Q: A leucine on a short helix, flanked by a proline and several acidic residues, marks this site on the target, nucleoid-associated protein AB57_1909 from Acinetobacter baumannii.

The target sequence is: MNINMLMQQAQRMQKDMESNIKKAKEELAQTEVHAEAGGGLVKVTMTGRYIVKRIEINPELLQDEPDMIEDLIAAAVNDAVRQAEVVSEEKMQKANSGMGLPPGLAGMF

The starting minibinder, 67 residues long, is: SSGRRRLTREEAEERLRKFRRAVELAPEVAEKYGPRAQMIAVIKALKALVEGPEELDKLIEELKRLL

Folding the sequences together gives this model.
Amino acid sequence: MNINMLMQQAQRMQKDMESNIKKAKEELAQTEVHAEAGGGLVKVTMTGRYIVKRIEINPELLQDEPDMIEDLIAAAVNDAVRQAEVVSEEKMQKANSGMGLPPGLAGMF
Amino acid sequence: SSGRRRLTREEAEERLRKFRRAVELAPEVAEKYGPRAQMIAVIKALKALVEGPEELDKLIEELKRLL
Repeated sequence: MNINMLMQQAQRMQKDMESNIKKAKEELAQTEVHAEAGGGLVKVTMTGRYIVKRIEINPELLQDEPDMIEDLIAAAVNDAVRQAEVVSEEKMQKANSGMGLPPGLAGMF
Repeated sequence: SSGRRRLTREEAEERLRKFRRAVELAPEVAEKYGPRAQMIAVIKALKALVEGPEELDKLIEELKRLL
């Protein structure tokens, strides 16, 4: 095996990895998580790329003091982030395994 | 408690409709300016929700001009 063949193989593996990661990011952008706080008074829809798509607030909550409104929104957003982190980690782990290499062998290339 | 008055149901729903419109622009902001800018837009929408419908109108127009 000559150096030119090794370089071509390495370049193909790099290109495949970049393609897998790009595809995983595109899928994450289309994946939604849904979080709630206050028994449903605040609902947040977030993508696996952490884009807030929608925040739904029960109109009755607007009668409360601003601190209460802000606390419930923060709780719902933080829960959405935790859910998005789980989904993102799962998608990225699958993208890495899509190379067909066990983790120990991936380090040899 | 202070001087903040109670909203009617119609006033609350009007604010929430405008808030929803502002937040629905966030993915476009993220696409054009990145996720950090989208987060700023969402934070501004939350502050405007508490302040009133006029502040939400101003934010929506600002975001549309940026997009």

How are its variants judged?

A: Structures and binding outcomes alike come from computation, not measurement. Each variant is made from, and compared with, the best design so far, called the parent.

Q: What does Val23Met do in the binder's first helix?

A: It is predicted to be beneficial. Valine rests against target Arg54, whereas methionine reaches target Ile55, so the longer, flexible side chain probably fits this strand's hydrophobic surface better. Binder Arg6 also gains a salt bridge to target Glu65, though binder Phe19 leaves target Ile57. This variant becomes the parent.

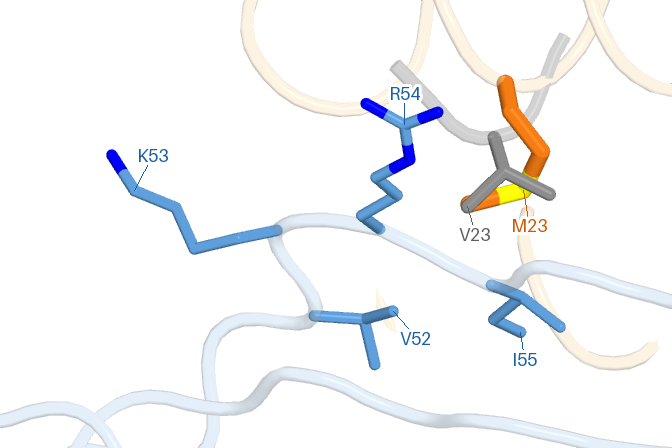
Val23Met beside target Val52, Lys53, Arg54 and Ile55, with the old side chain gray, the new one orange and target residues blue. The close-ups each come from a single predicted structure, whose polar contacts are dashed; some don't hold up in repeat predictions, and the text doesn't count them.

Q: What about Ser1Met, at the tip of the binder's N-terminal loop?

A: Predicted binding is weaker, so the parent stays. Neither side chain touches the target consistently. Binder Arg6 loses its salt bridge and binder Met39 leaves target Val52, but nothing at position 1 explains why.

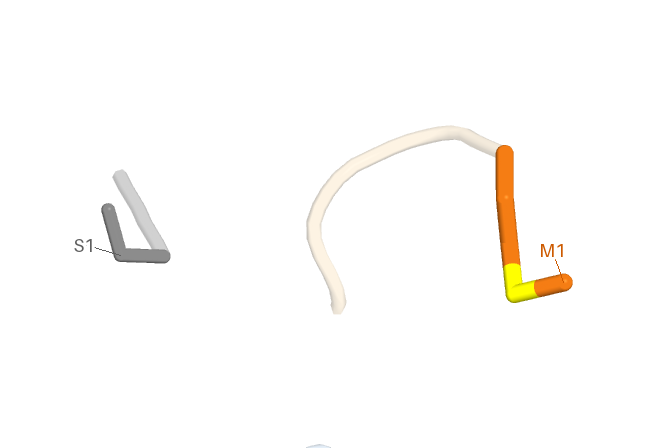
Ser1Met, with the old binder laid onto the new pose and no target residue near enough to draw.

Q: And Arg9Phe + Met39Trp + Val50Trp, spread over both helices?

A: The set is predicted to be deleterious and is dropped. In the parent, Arg9 meets target Pro59 and Gln63, Met39 meets target Val52, and Val50 meets target Glu70. The variant sits differently, with Phe9 against target residues including Ile21 and Leu28, Trp39 mainly at the target's N-terminus, and Trp50 on target Gly100. The bulky rings may fit the original site poorly.

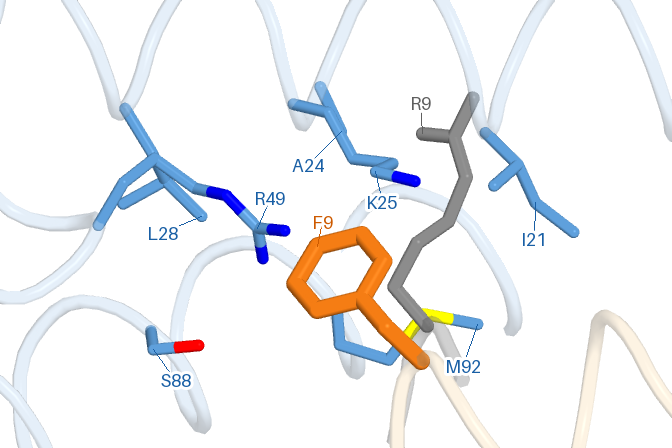
Arg9Phe near target Ile21, Ala24, Lys25, Leu28 and Met92, with the old binder laid onto the new pose.

Q: How does Arg4Phe + Arg9Thr + Leu16Phe fare?

A: It is predicted to be harmful and is not kept. The variant has no reliable placement, so only the old contacts offer clues. Binder Arg4, in the loop, pairs with target Asp67, which phenylalanine cannot do. Binder Leu16 nestles among target Ile57, Pro59 and Leu62, where a ring may be too large.

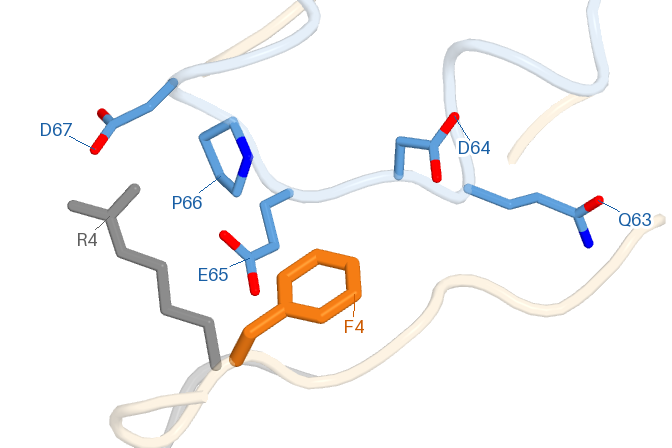
Arg4Phe beside target Glu65, Pro66 and Asp67.

Q: What happens with Leu7His + Glu13Leu + Leu49Gln?

A: Predicted binding is far weaker, and the parent stands. Binder Leu7 in the loop and Leu49 in the second helix both lean on target Leu62, while binder Glu13 touches target Pro59. The new arrangement is uncertain, but making both leucines polar plausibly strips hydrophobic cover from target Leu62.

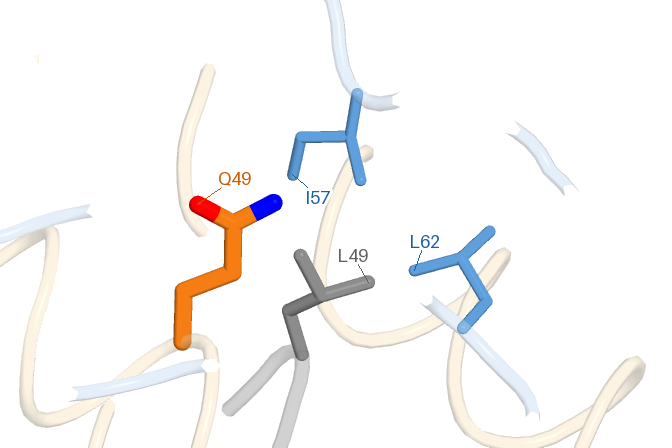
Leu49Gln beside target Ile57 and Leu62.

Q: And Ser1Met + Gly3Arg + Glu28Arg?

A: These are predicted to destabilize the complex and are left behind. None of the original residues holds a lasting contact, and neither new arginine finds one. Binder Met1 gains a backbone hydrogen bond to target Glu65, and binder Arg4 pairs with target Asp64, while the Arg6 salt bridge disappears. This reshuffling does not clearly explain the decline.

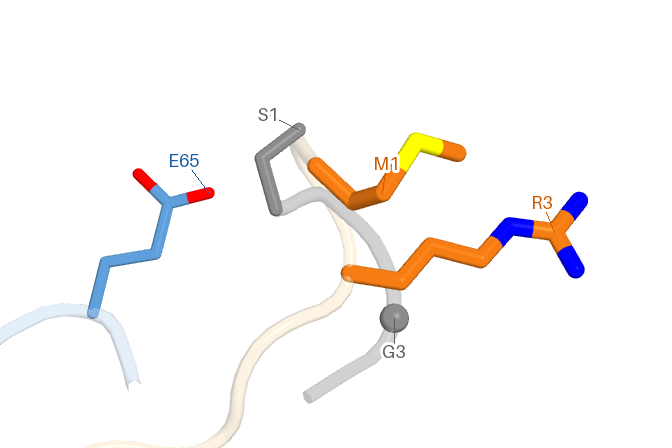
Ser1Met and Gly3Arg with target Glu65.

Q: What about Pro35Trp + Leu49Tyr, both in the second helix?

A: The pair is predicted to be strongly deleterious and is discarded. In the parent, Pro35 only grazes target Arg49 and Ile51, and Leu49 lies against target Leu62. No dependable arrangement emerges for the variant. Tyrosine may crowd target Leu62, or losing proline may disturb the start of the binder's helix.

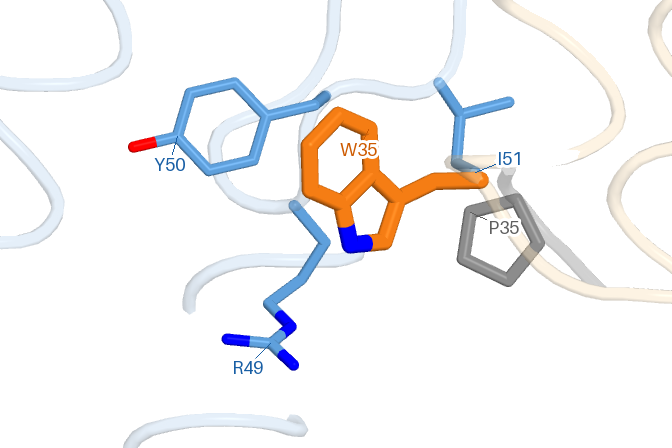
Pro35Trp beside target Arg49, Tyr50 and Ile51.

Q: How does Ser1Gln + Met23Trp + Pro35Gly compare?

A: It is predicted to be very harmful, so the parent remains, and the new contacts cannot be read with confidence. Tryptophan may be too broad for the spot where binder Met23 meets target Ile55, and glycine could loosen the second helix. Binder Ser1 has no regular partner to lose.

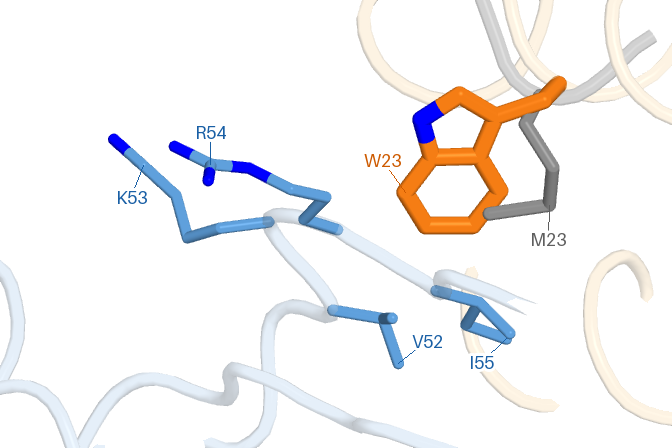
Met23Trp beside target Val52, Lys53, Arg54 and Ile55.

Q: What does Ala12Arg + Met23Val do in the first helix?

A: Predicted binding is weaker, and the pair is set aside. Arg12 keeps alanine's contacts with target Pro59 and Leu62, adding target Gln63 and a salt bridge to target Glu60. Val23, however, only brushes target Ile55. Since methionine outranks valine as a single replacement, the reversal is the likelier cause.

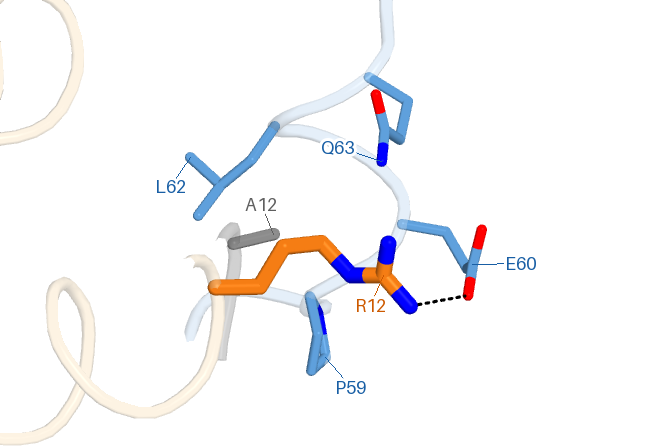
Ala12Arg beside target Pro59, Glu60, Leu62 and Gln63.

Q: And Gly3Arg + Met39Ile?

A: It is predicted to be deleterious and is not carried forward. Position 3 stays unengaged, and Ile39 lacks methionine's contact with target Val52, perhaps because it is shorter. Binder Val42 also leaves that valine, and binder Leu7 leaves target Leu62. A new salt bridge from binder Arg5 to target Asp67 apparently does not compensate.

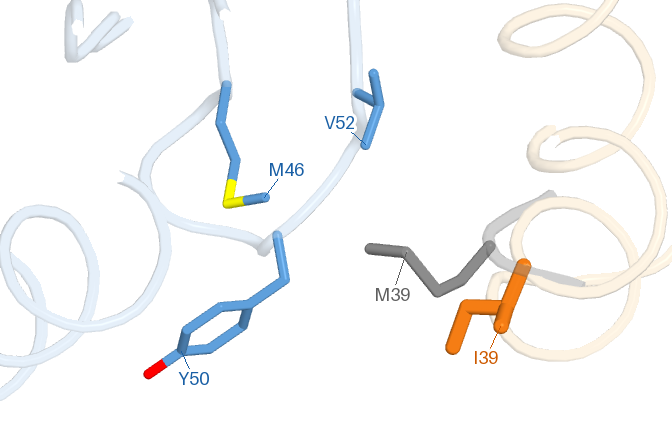
Met39Ile beside target Met46, Tyr50 and Val52.

Q: What comes of Ser1Met + Lys47Arg + Leu49Ile?

A: The combination is predicted to be neutral, leaving the parent in place. Binder positions 1 and 47 have no consistent partner before or after. Ile49 touches target Leu62 just as leucine does, suggesting that an aliphatic side chain of this size is enough.

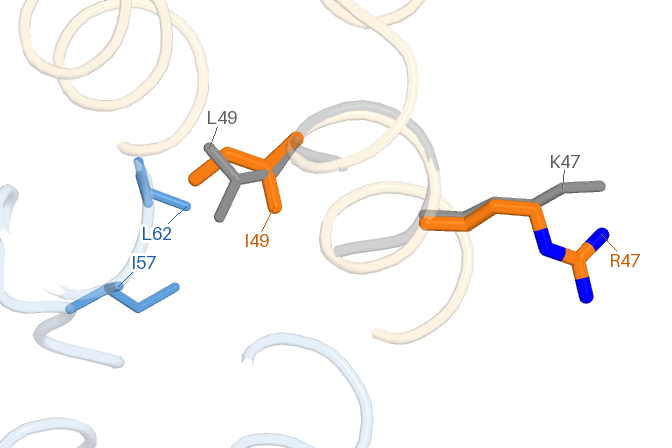
Leu49Ile and Lys47Arg with target Ile57 and Leu62.

Q: What about Leu16Val + Gln38Asn?

A: It is predicted to be helpful. Val16 keeps target Ile57 and Pro59 but gives up target Leu62. In the second helix, Asn38 retains glutamine's hydrogen bond to the backbone of target Val52 and adds contact with target Ile51. Binder Phe19 also regains target Ile57. Shorter side chains may let the helices settle closer, though neither replacement is isolated. Both enter the parent.

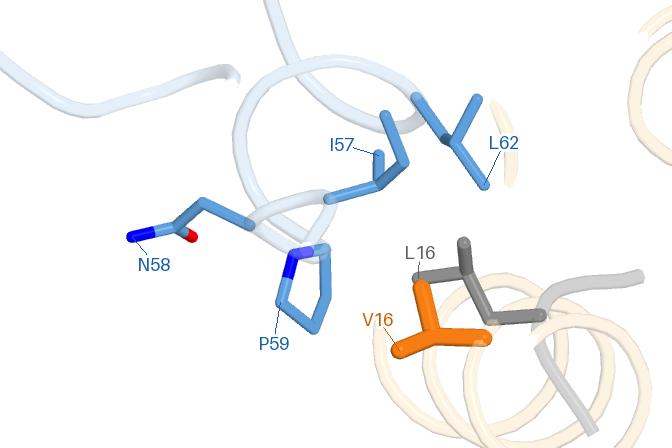
Leu16Val beside target Ile57, Asn58, Pro59 and Leu62.

Q: And Ala12Arg + Pro27Ala + Leu46Thr?

A: Predicted binding is far stronger. Like alanine, Arg12 lies against target Pro59, Leu62 and Gln63, but it adds a hydrogen bond to that proline's backbone and a salt bridge to target Glu60. Ala27 only skims target Val52 and Lys53, where proline rests on the lysine, but it may make the first helix more regular. Thr46, in the second helix, keeps target Ile73 and trades target Ile55 for Glu70. The credit cannot be divided, and all three are carried forward.

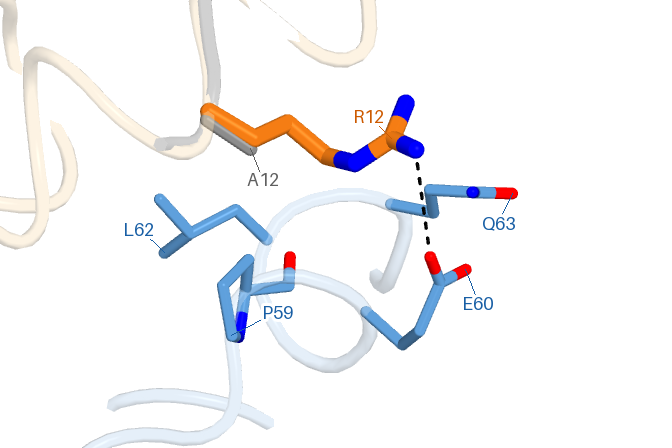
Ala12Arg with target Pro59, Glu60, Leu62 and Gln63.

Q: How does Arg20Leu + Asn38Lys fare?

A: It is predicted to destabilize the complex greatly and is rejected. Leucine removes a positive charge near target Arg54, which looks reasonable, but lysine replaces the asparagine that touches target Ile51 and bonds to the backbone of target Val52. A long, charged side chain may not fit there, although without a trustworthy structure this remains a guess.

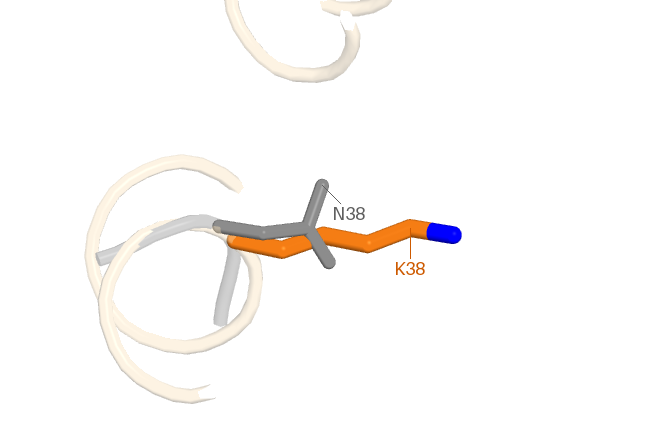
Asn38Lys, with the old binder laid onto the new pose and no target residue near enough to draw.

Q: What about Arg9Tyr + Arg20Glu?

A: It is predicted to be harmless but no better, so the parent stays. Arg9's salt bridge to target Glu60 is lost, and tyrosine finds no firm partner. Glu20 removes the like charge near target Arg54, yet only lightly touches target Ile55, Glu56 and Ile57. The effects may cancel, or both may be small.

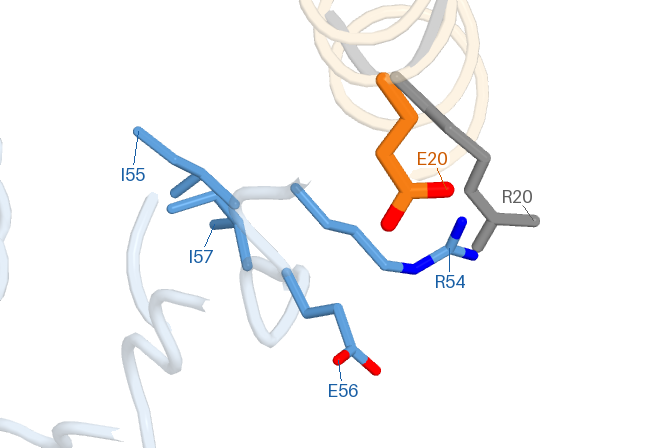
Arg20Glu beside target Arg54, Ile55, Glu56 and Ile57.

Q: Which design is best overall?

A: The one carrying Ala12Arg + Leu16Val + Val23Met + Pro27Ala + Gln38Asn + Leu46Thr, whose predicted binding is far stronger than the starting design's and whose interface is modelled with confidence.

Its sequence is: SSGRRRLTREEREERVRKFRRAMELAAEVAEKYGPRANMIAVIKATKALVEGPEELDKLIEELKRLL

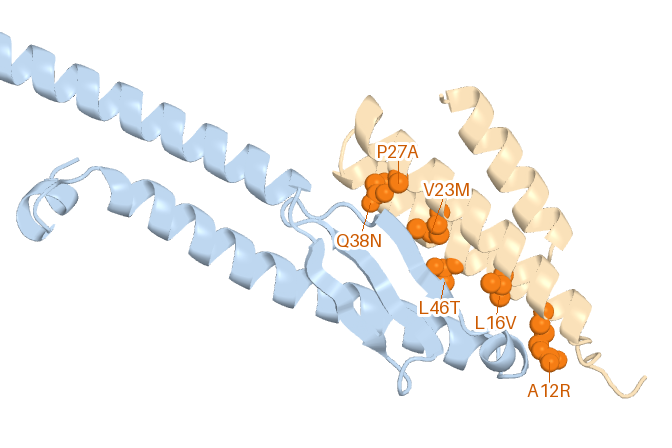
The final complex, with the target pale blue, the binder pale orange and side chains that differ from the start as orange spheres.

Q: What does this target want from a binder?

A: The predictions favor two helices that lay hydrophobic side chains along the target from Ile51 to Leu62. Binder Val16, Phe19 and a flexible Met23 cover target Val52, Ile55, Ile57 and Pro59. On the second helix, Val42 meets target Val52, leucine or isoleucine at 49 meets target Leu62, and Met39, Thr46 and Val50 line the target helix running from Pro66 to Val77.

The favored polar residues, each introduced alongside other replacements, combine packing with a specific bond: arginine at binder position 12 for target Pro59 and Glu60, and a short amide at 38 for target Ile51 and the backbone of Val52.

The predictions disfavor valine at binder position 23, along with combinations that put large aromatics at 16, 23, 35, 39, 49 or 50, polar residues at 7 and 49, or lysine at 38. Variants that alter the binder's N-terminal tip show no predicted gain.